Antibody recognition of the adapter protein ClpS

The site on ClpS, the ATP-dependent Clp protease adapter from Rhodobacterales, mixes greasy helical surfaces with acidic and polar groups. An antibody Fv must cover the former without depriving the latter of hydrogen-bond partners. Every structure and binding outcome here came from computation, not measurement.

Target: MALPLGNTRSMLSNVTLMADRKDNDDNDVGVALDVKPKTKRPPLYKVMILNDDFTPMEFVVMVLERFFGMSHAQSFELMLTVHKKGLAVVGVYSHEIAETKVAQVMDFAQRHQHPLQCTMEKE

Starting Fv: VH: QVQLVQSGGGLVQPGGSLRVSCAASGFTFSDYYMDWVRQAPGKGFEWVGRSRSKREGYTTEYAASVRGRFTISRHTSEDLLYLELNTVKTEDTAVYFCARLPPGNGGSGFHHGIFDIWGQGTMVTVSS VL: DIQMTQSPSSVSASVGDRVIITCRASQGIAEFLAWYQQKPGRAPRLLIYDASKLQSGVPSRFSGRGSGTEFTLTINSLQPEDFATYYCQQTVSSPPTFGGGTKVEIK

A model of the two together, with the target as the first chain:
């Protein structure tokens, strides 16, 4: 499989901001009170790919395209970052999505007998 | 010392078959990808195909121009790489080289396709 | 497939000259480019890998540079034994693809 080259690295995740709670509330009960929406951001998890000496470059690019929805250019740039820096964050997700991504990559690499490692940690 | 010694080849008629062999020595054959690359007389190089390492079950990959006609295999206990050319065409006339690809290119990270050792080449002539 | 284009197709030069050979990739390949030397009737010999890394046993008069789509091989002081054809190859994707070659002739 041929692996075309990537350009500028771009890593985006779809994170929906929840409404923030503000400390200042206004109302008409004779005292100016701010109503602050209560918000809690769900914990997010970084998913990372680690370097090794045996996994083919083209396999890493394919993993990034297939499981992380990256363009070829983005996938190539991220593979290059892992290759040179030892690891890279490939996305930031909710706990459940991060676990799914890690499991998908690890299972796929194992079926193809590559030692590629994918892990997650709290952001 | 690391070397690749080729044998086989010769004259074959269009539609015919022959086998080219590549004997490896001086390294752990099963750890390396092994490729075939050909060079038509007076021309540059064209990649033919790949046998991956034991880690990947010796799976193979072929150039579009030869897929379905050529077969790459290994005799793993004898450290031999084979190329079987079937249903040959005149455009298959070339010197065929086997070549070795090191894993991670000496620890530099992910594997990529450098040919660090080449066999001496075997001429295959397809002529009626 | 990534197309590799070399220039010039041939060059005639004198012993001691500096020779520069150019290779262009049809898309970005970072530094994943190799250079090979092939003498008539012989197998190719790896000179340079990863655009600029000198293979063991290759004389230091050979050097490479480049990244992305543009690459050069330089022979800094041409010797009589450097008469050969030189090929670039992108090493990053399948199928591996080669430049058309540059024949260096010694005057």
């Amino acid at each position: 499989m041929a692996l075309p080259l990537g350009n500028t690295r771009s890593m985006l995740s779809n994170v929906t901001l929840m409404a923030d709670r503000k400390d200042n509330d206004d109302n008409d009960v004779g005292v100016a009170l701010d109503v602050k929406p209560k918000t809690k951001r769900p914990p997010l998890y970084k998913v990372m790919i680690l370097n090794d000496d045996f996994t083919p470059m083209e396999f890493v690019v394919m993993v990034l395209e297939r499981f992380f929805g990256m363009s070829h250019a983005q996938s190539f740039e991220l593979m290059l970052t892992v290759h040179k820096k030892g690891l890279a964050v490939v996305g930031v997700y909710s706990h459940e999505i991060a676990e799914t991504k890690v499991a998908q990559v690890m299972d796929f690499a194992q079926r193809h007998q590559h030692p590629l490692q994918c892990t997650m940690e709290k952001e | 010392q690391v070397q690749l010694v080729q044998s086989g080849g010769g004259l074959v008629q269009p539609g015919g078959s022959l086998r080219v062999s590549c004997a490896a020595s001086g390294f752990t054959f099963s750890d390396y990808y092994m490729d075939w690359v050909r060079q038509a007389p007076g021309k540059g190089f064209e990649w033919v195909g790949r046998s991956r390492s034991k880690r990947e079950g010796y799976t193979t990959e072929y150039a579009a121009s030869v897929r379905g006609r050529f077969t790459i295999s290994r005799h793993t206990s004898e450290d031999l790489l084979y190329l079987e050319l079937n249903t040959v065409k005149t455009e298959d006339t070339a010197v065929y080289f086997c070549a070795r690809l090191p894993p991670g290119n000496g620890g530099s990270g992910f594997h990529h396709g450098i040919f660090d050792i080449w066999g001496q080449g075997t001429m295959v002539t397809v002529s009626s | 497939d990534i197309q590799m284009t070399q220039s010039p197709s041939s060059v005639s030069a004198s012993v001691g000259d500096r020779v520069i050979i150019t290779c262009r990739a049809s898309q970005g390949i970072a530094e994943f480019l190799a250079w090979y030397q092939q003498k008539p009737g012989r197998a190719p010999r790896l000179l340079i890998y990863d655009a600029s890394k000198l293979q063991s046993g290759v004389p230091s008069r050979f050097s490479g540079r480049g990244s992305g789509t543009e690459f050069t091989l330089t022979i800094n002081s041409l010797q009589p034994e450097d008469f050969a054809t030189y090929y670039c190859q992108q090493t990053v994707s399948s199928p591996p693809t080669f430049g058309g070659g540059t024949k260096v002739e010694i005057k």

HC and LC mark heavy- and light-chain residues, numbered sequentially along each chain; unmarked residues belong to the target. Each round was compared with the working design, the best so far.

1. HC Gly107Trp replaced a CDR-H3 glycine with no steady target contact. Predicted affinity decreased sharply. The tryptophan lay against Asn51, Met57, Val60, Met79, Val82 and His83, and the pose shifted. These were partners of HC Phe110, which lost Asn51, so the rings probably competed for one pocket.

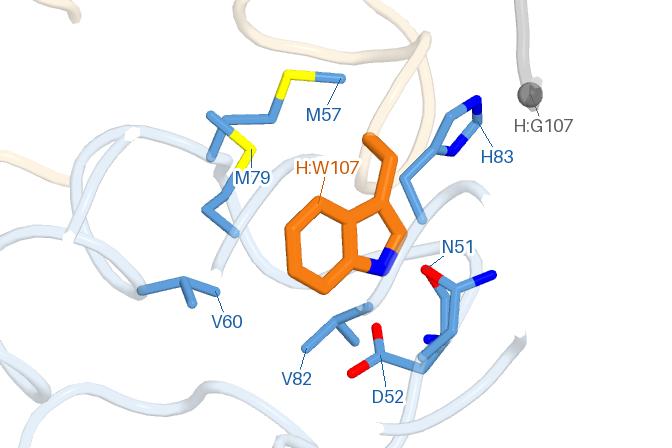
HC Gly107Trp near Met57, Val60 and His83, with the old binder laid onto the new pose (old side chain gray, new orange, target blue). Throughout, dashed lines are the polar contacts of just the one model drawn; a bond that most other predictions lack is treated as absent in the text.

2. HC Gly109Arg and LC Ser93Arg/Ser94Thr altered a glycine whose backbone bonded to Asp53 and serines that, respectively, grazed Glu58 and bonded to it. The set was predicted to impair binding. LC Arg93 hydrogen-bonded to His72 and LC Thr94 to Glu58, but HC Arg109 exchanged the Asp53 bond for contact with His83, possibly a poor trade.

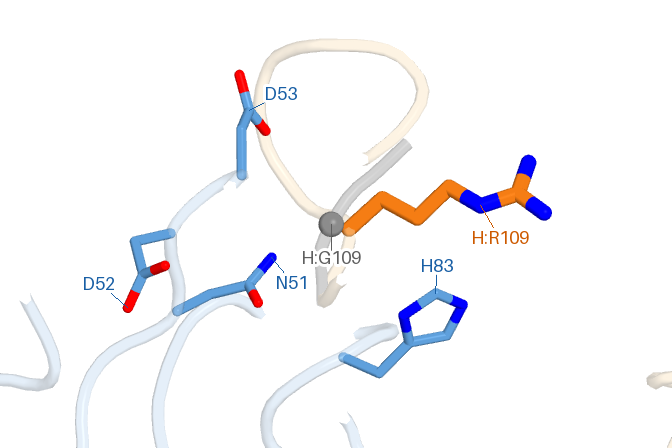
HC Gly109Arg beside Asp52, Asp53 and His83.

3. HC Gly104Tyr changed a CDR-H3 residue that shared a backbone hydrogen bond with Asp53. Predicted affinity decreased. The bond vanished and the tyrosine found no lasting partner, suggesting that glycine better suited this turn.

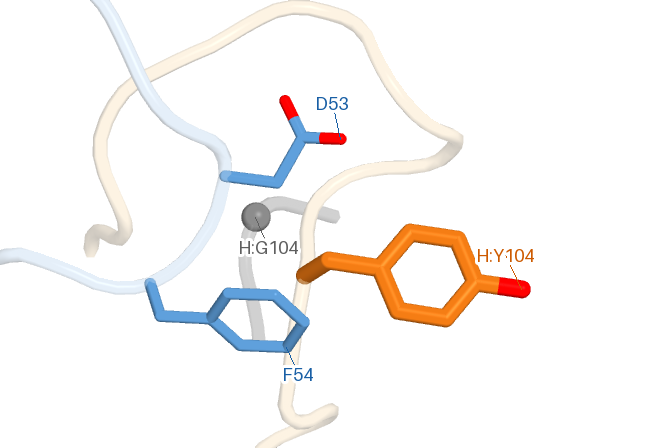
HC Gly104Tyr near Asp53 and Phe54.

4. LC Phe32Leu replaced a CDR-L1 ring resting on Met57, Phe76, Leu80 and His83. This was predicted to impair binding. Leucine reached only Met57 and Phe76, apparently too small to span the helical patch.

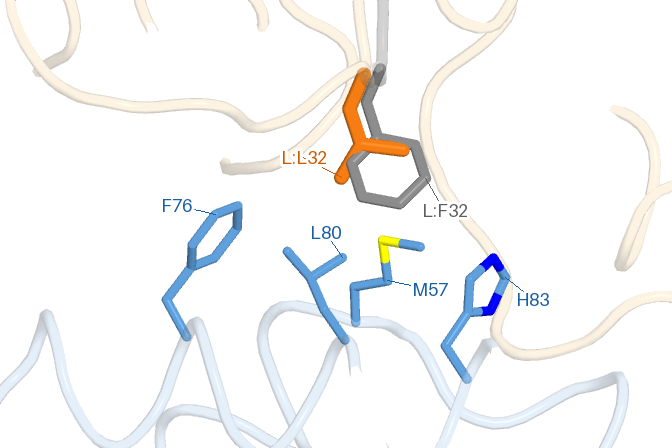
LC Phe32Leu with Met57, Phe76, Leu80 and His83.

5. HC Gly113Tyr put a ring at a CDR-H3 position lacking steady target contact. Predicted affinity increased greatly, and the variant became the working design. The tyrosine lay against Glu58 and hydrogen-bonded to it, while HC His111 gained contact with Phe54 and LC Val92 with Met57. It likely filled unused space while satisfying the carboxylate.

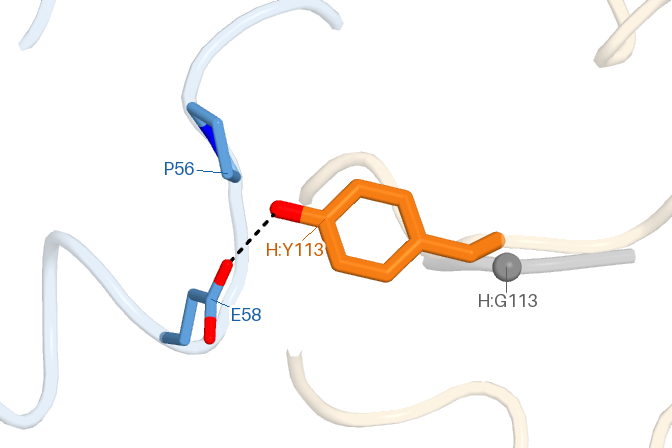
HC Gly113Tyr beside Pro56 and Glu58.

6. HC Phe110Gly removed the CDR-H3 ring enclosed by Met57, Val60, Met79, Val82, His83, Leu116 and nearby loop residues. A large decrease in predicted affinity followed. Glycine made only a backbone bond to Thr55, the pose moved, and neighboring bonds were lost. The ring evidently anchored the loop.

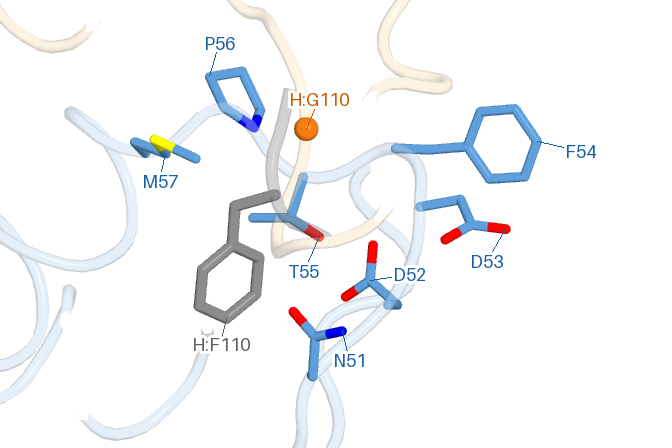
HC Phe110Gly near Asp52, Thr55 and Met57.

7. HC His111Lys/His112Arg replaced two histidines: the first touched Phe54 and made backbone bonds to Thr55 and Met57, and the second rested on Met57. The pair was predicted to improve binding and was carried forward. Those contacts persisted, and HC Tyr113 gained Pro56. Positive charge may suit this acidic neighborhood, but no salt bridge appeared, and neither change was tested alone.

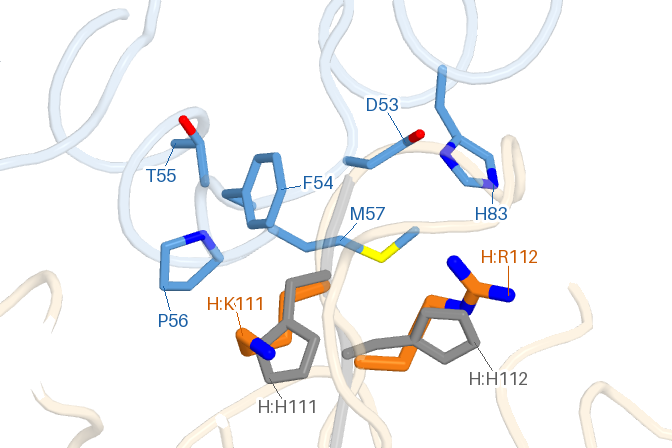
HC His111Lys/His112Arg with Phe54, Thr55 and Met57.

8. HC Asn105Ser/Gly109Lys changed an asparagine that brushed Asp53 and the glycine bonded to it. Predicted affinity decreased. The serine remained peripheral, while the lysine kept the Asp53 bond, added a backbone bond to Asp52 and touched His83. These contacts did not explain the loss.

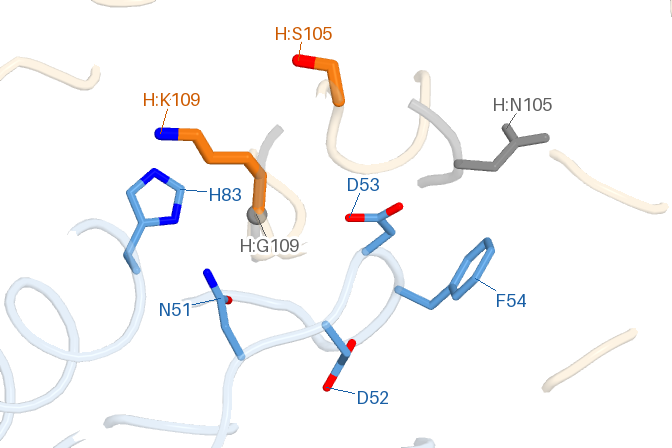
HC Asn105Ser/Gly109Lys near Asp52, Asp53 and His83.

9. HC Arg52Tyr/Gly109Ala/Phe110Leu altered a CDR-H2 arginine with no steady contact, the glycine bonded to Asp53, and the pocket ring. Together they were predicted to impair binding severely. No reliable pose emerged. Leucine may have underfilled the pocket, but its effect could not be separated from the others.

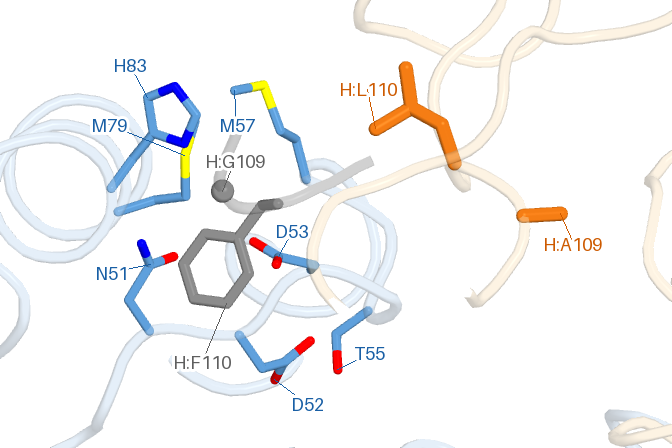
HC Gly109Ala/Phe110Leu laid onto the earlier design's pose, near Asp53, Met57 and Met79.

10. HC Glu56Leu/Asn105Gly replaced a CDR-H2 glutamate lying against His114 and the asparagine near Asp53. Predicted affinity was essentially unchanged, so the working design stood. Leucine only skimmed His112, Gln113 and His114, and HC Gly57 lost its bond to Gln113. New backbone bonding from HC Gly105 to Asp53 may have compensated.

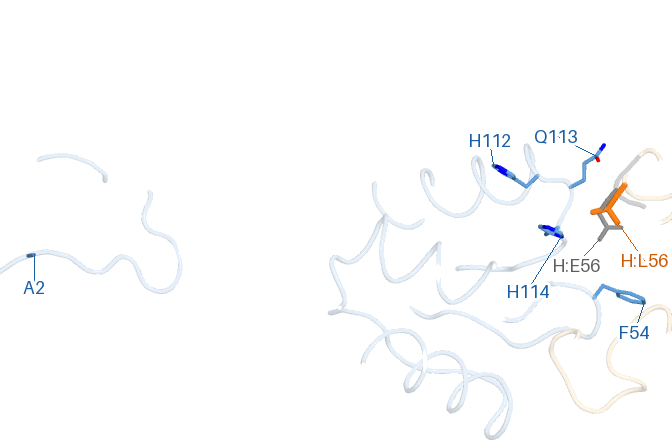
HC Glu56Leu near His112, Gln113 and His114.

11. HC Ser108Val and LC Ser93Pro replaced serines that, respectively, bonded through the backbone to Asp53 and rested against Glu58. Predicted affinity decreased steeply. Both interactions dwindled to glancing contact. Branched valine and rigid proline may have distorted their loops, though their separate effects were unknown.

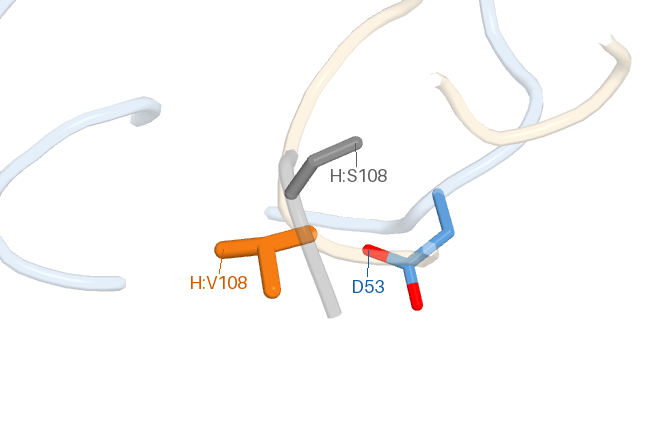
HC Ser108Val beside Asp53.

12. HC Gly109Tyr/Lys111Phe and LC Gly28Tyr placed rings where the old residues had, respectively, bonded to Asp53, engaged Phe54, Thr55 and Met57, and grazed Phe76. The combination was predicted to impair binding greatly. The rings gained contact with His83, Pro56 and Phe76, in that order, but HC Tyr109 lost the Asp53 bond. Loop crowding or the lost positive charge may have outweighed the added packing.

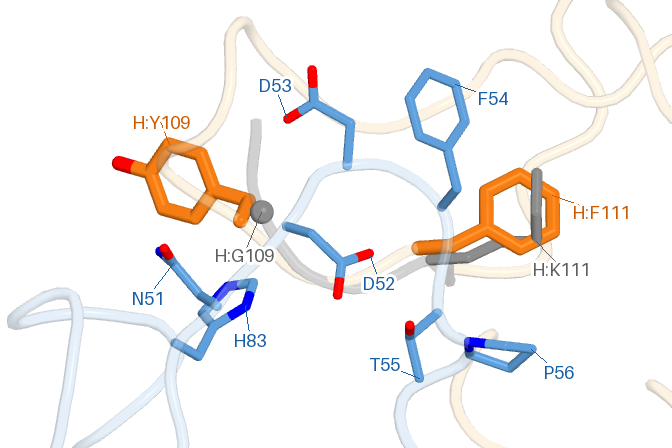
HC Gly109Tyr/Lys111Phe with Asp53, Phe54, Pro56 and His83.

13. HC Glu56Arg/Phe110Asp and LC Ala30Gly changed the glutamate against His114, the pocket ring, and an alanine touching Phe76 and Leu80. The decrease in predicted affinity was large. The complex could not be modelled with confidence. Burying a carboxylate in a largely nonpolar pocket was a likely cause, although it was not isolated.

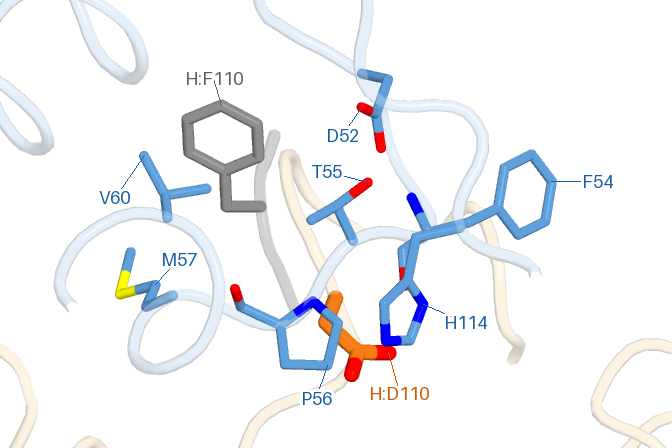
HC Phe110Asp laid onto the earlier design's pose, near Asp52, Met57 and Val60.

14. HC Glu56Leu/Asn105Gly/Gly106Arg repeated round 10 and also replaced a glycine at the edge of Asp53. Predicted affinity increased, making this the working design. HC Arg106 bonded through its backbone to Asp53, and HC Arg55 bonded to the Gln113 backbone, although a few other contacts lapsed. Comparison with round 10 credited HC Arg106 in this background, perhaps through loop shape or attraction to the nearby acids.

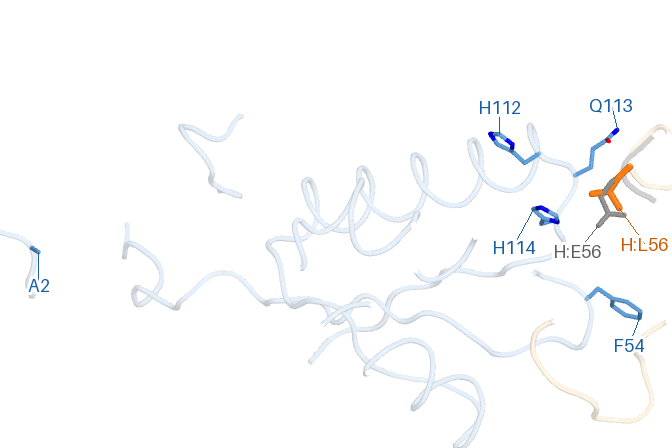
HC Glu56Leu with Phe54, Gln113 and His114.

15. HC Gly105Thr/Gly107Thr and LC Val92Tyr altered a glycine skirting Asp53 and Phe54, another now bonded to Asp53, and a valine against Met57 and Phe76. These changes were predicted to impair binding strongly. The tyrosine added contact with Glu58, but HC Arg106 and HC Thr107 both lacked the earlier Asp53 bonds. The branched threonines probably disturbed the turn.

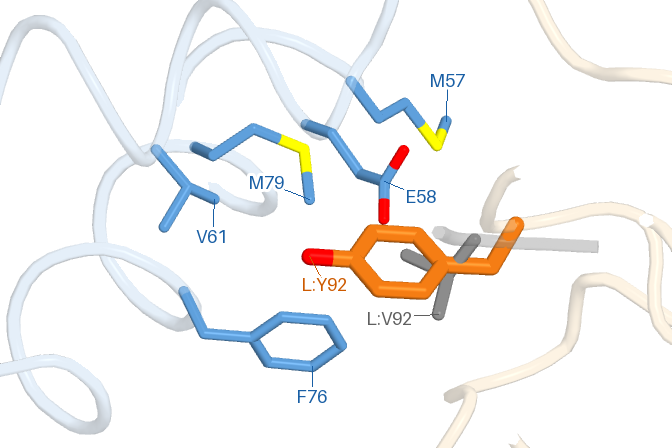
LC Val92Tyr with Met57, Glu58 and Phe76.

The best design came from round 14, with predicted affinity far above the start and a confidently modelled interface. It carried HC Glu56Leu/Asn105Gly/Gly106Arg/His111Lys/His112Arg/Gly113Tyr and an unchanged LC.

Final Fv: VH: QVQLVQSGGGLVQPGGSLRVSCAASGFTFSDYYMDWVRQAPGKGFEWVGRSRSKRLGYTTEYAASVRGRFTISRHTSEDLLYLELNTVKTEDTAVYFCARLPPGGRGSGFKRYIFDIWGQGTMVTVSS VL: DIQMTQSPSSVSASVGDRVIITCRASQGIAEFLAWYQQKPGRAPRLLIYDASKLQSGVPSRFSGRGSGTEFTLTINSLQPEDFATYYCQQTVSSPPTFGGGTKVEIK

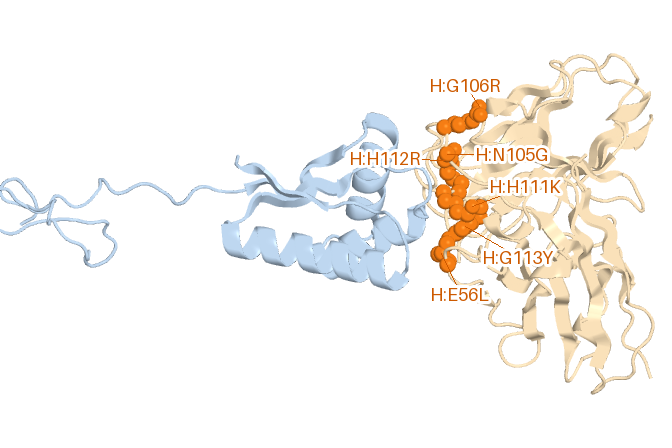
The final complex, target pale blue and binder pale orange, with changed side chains as orange spheres.

The predictions favor phenylalanine at HC 110 in the hydrophobic pocket, tyrosine at HC 113 against Glu58, and phenylalanine at LC 32 across the helical patch. Asp53 is held by backbone bonds from HC 106 to 109, a loop that fared best with glycine at HC 104, 107 and 109 and serine at HC 108, although some of that evidence came from combined changes. Basic side chains are favored at HC 106 and, as a pair, at HC 111 and 112. The predictions argue against shrinking or charging the pocket residue, introducing a rival ring, or adding bulk at those three glycines.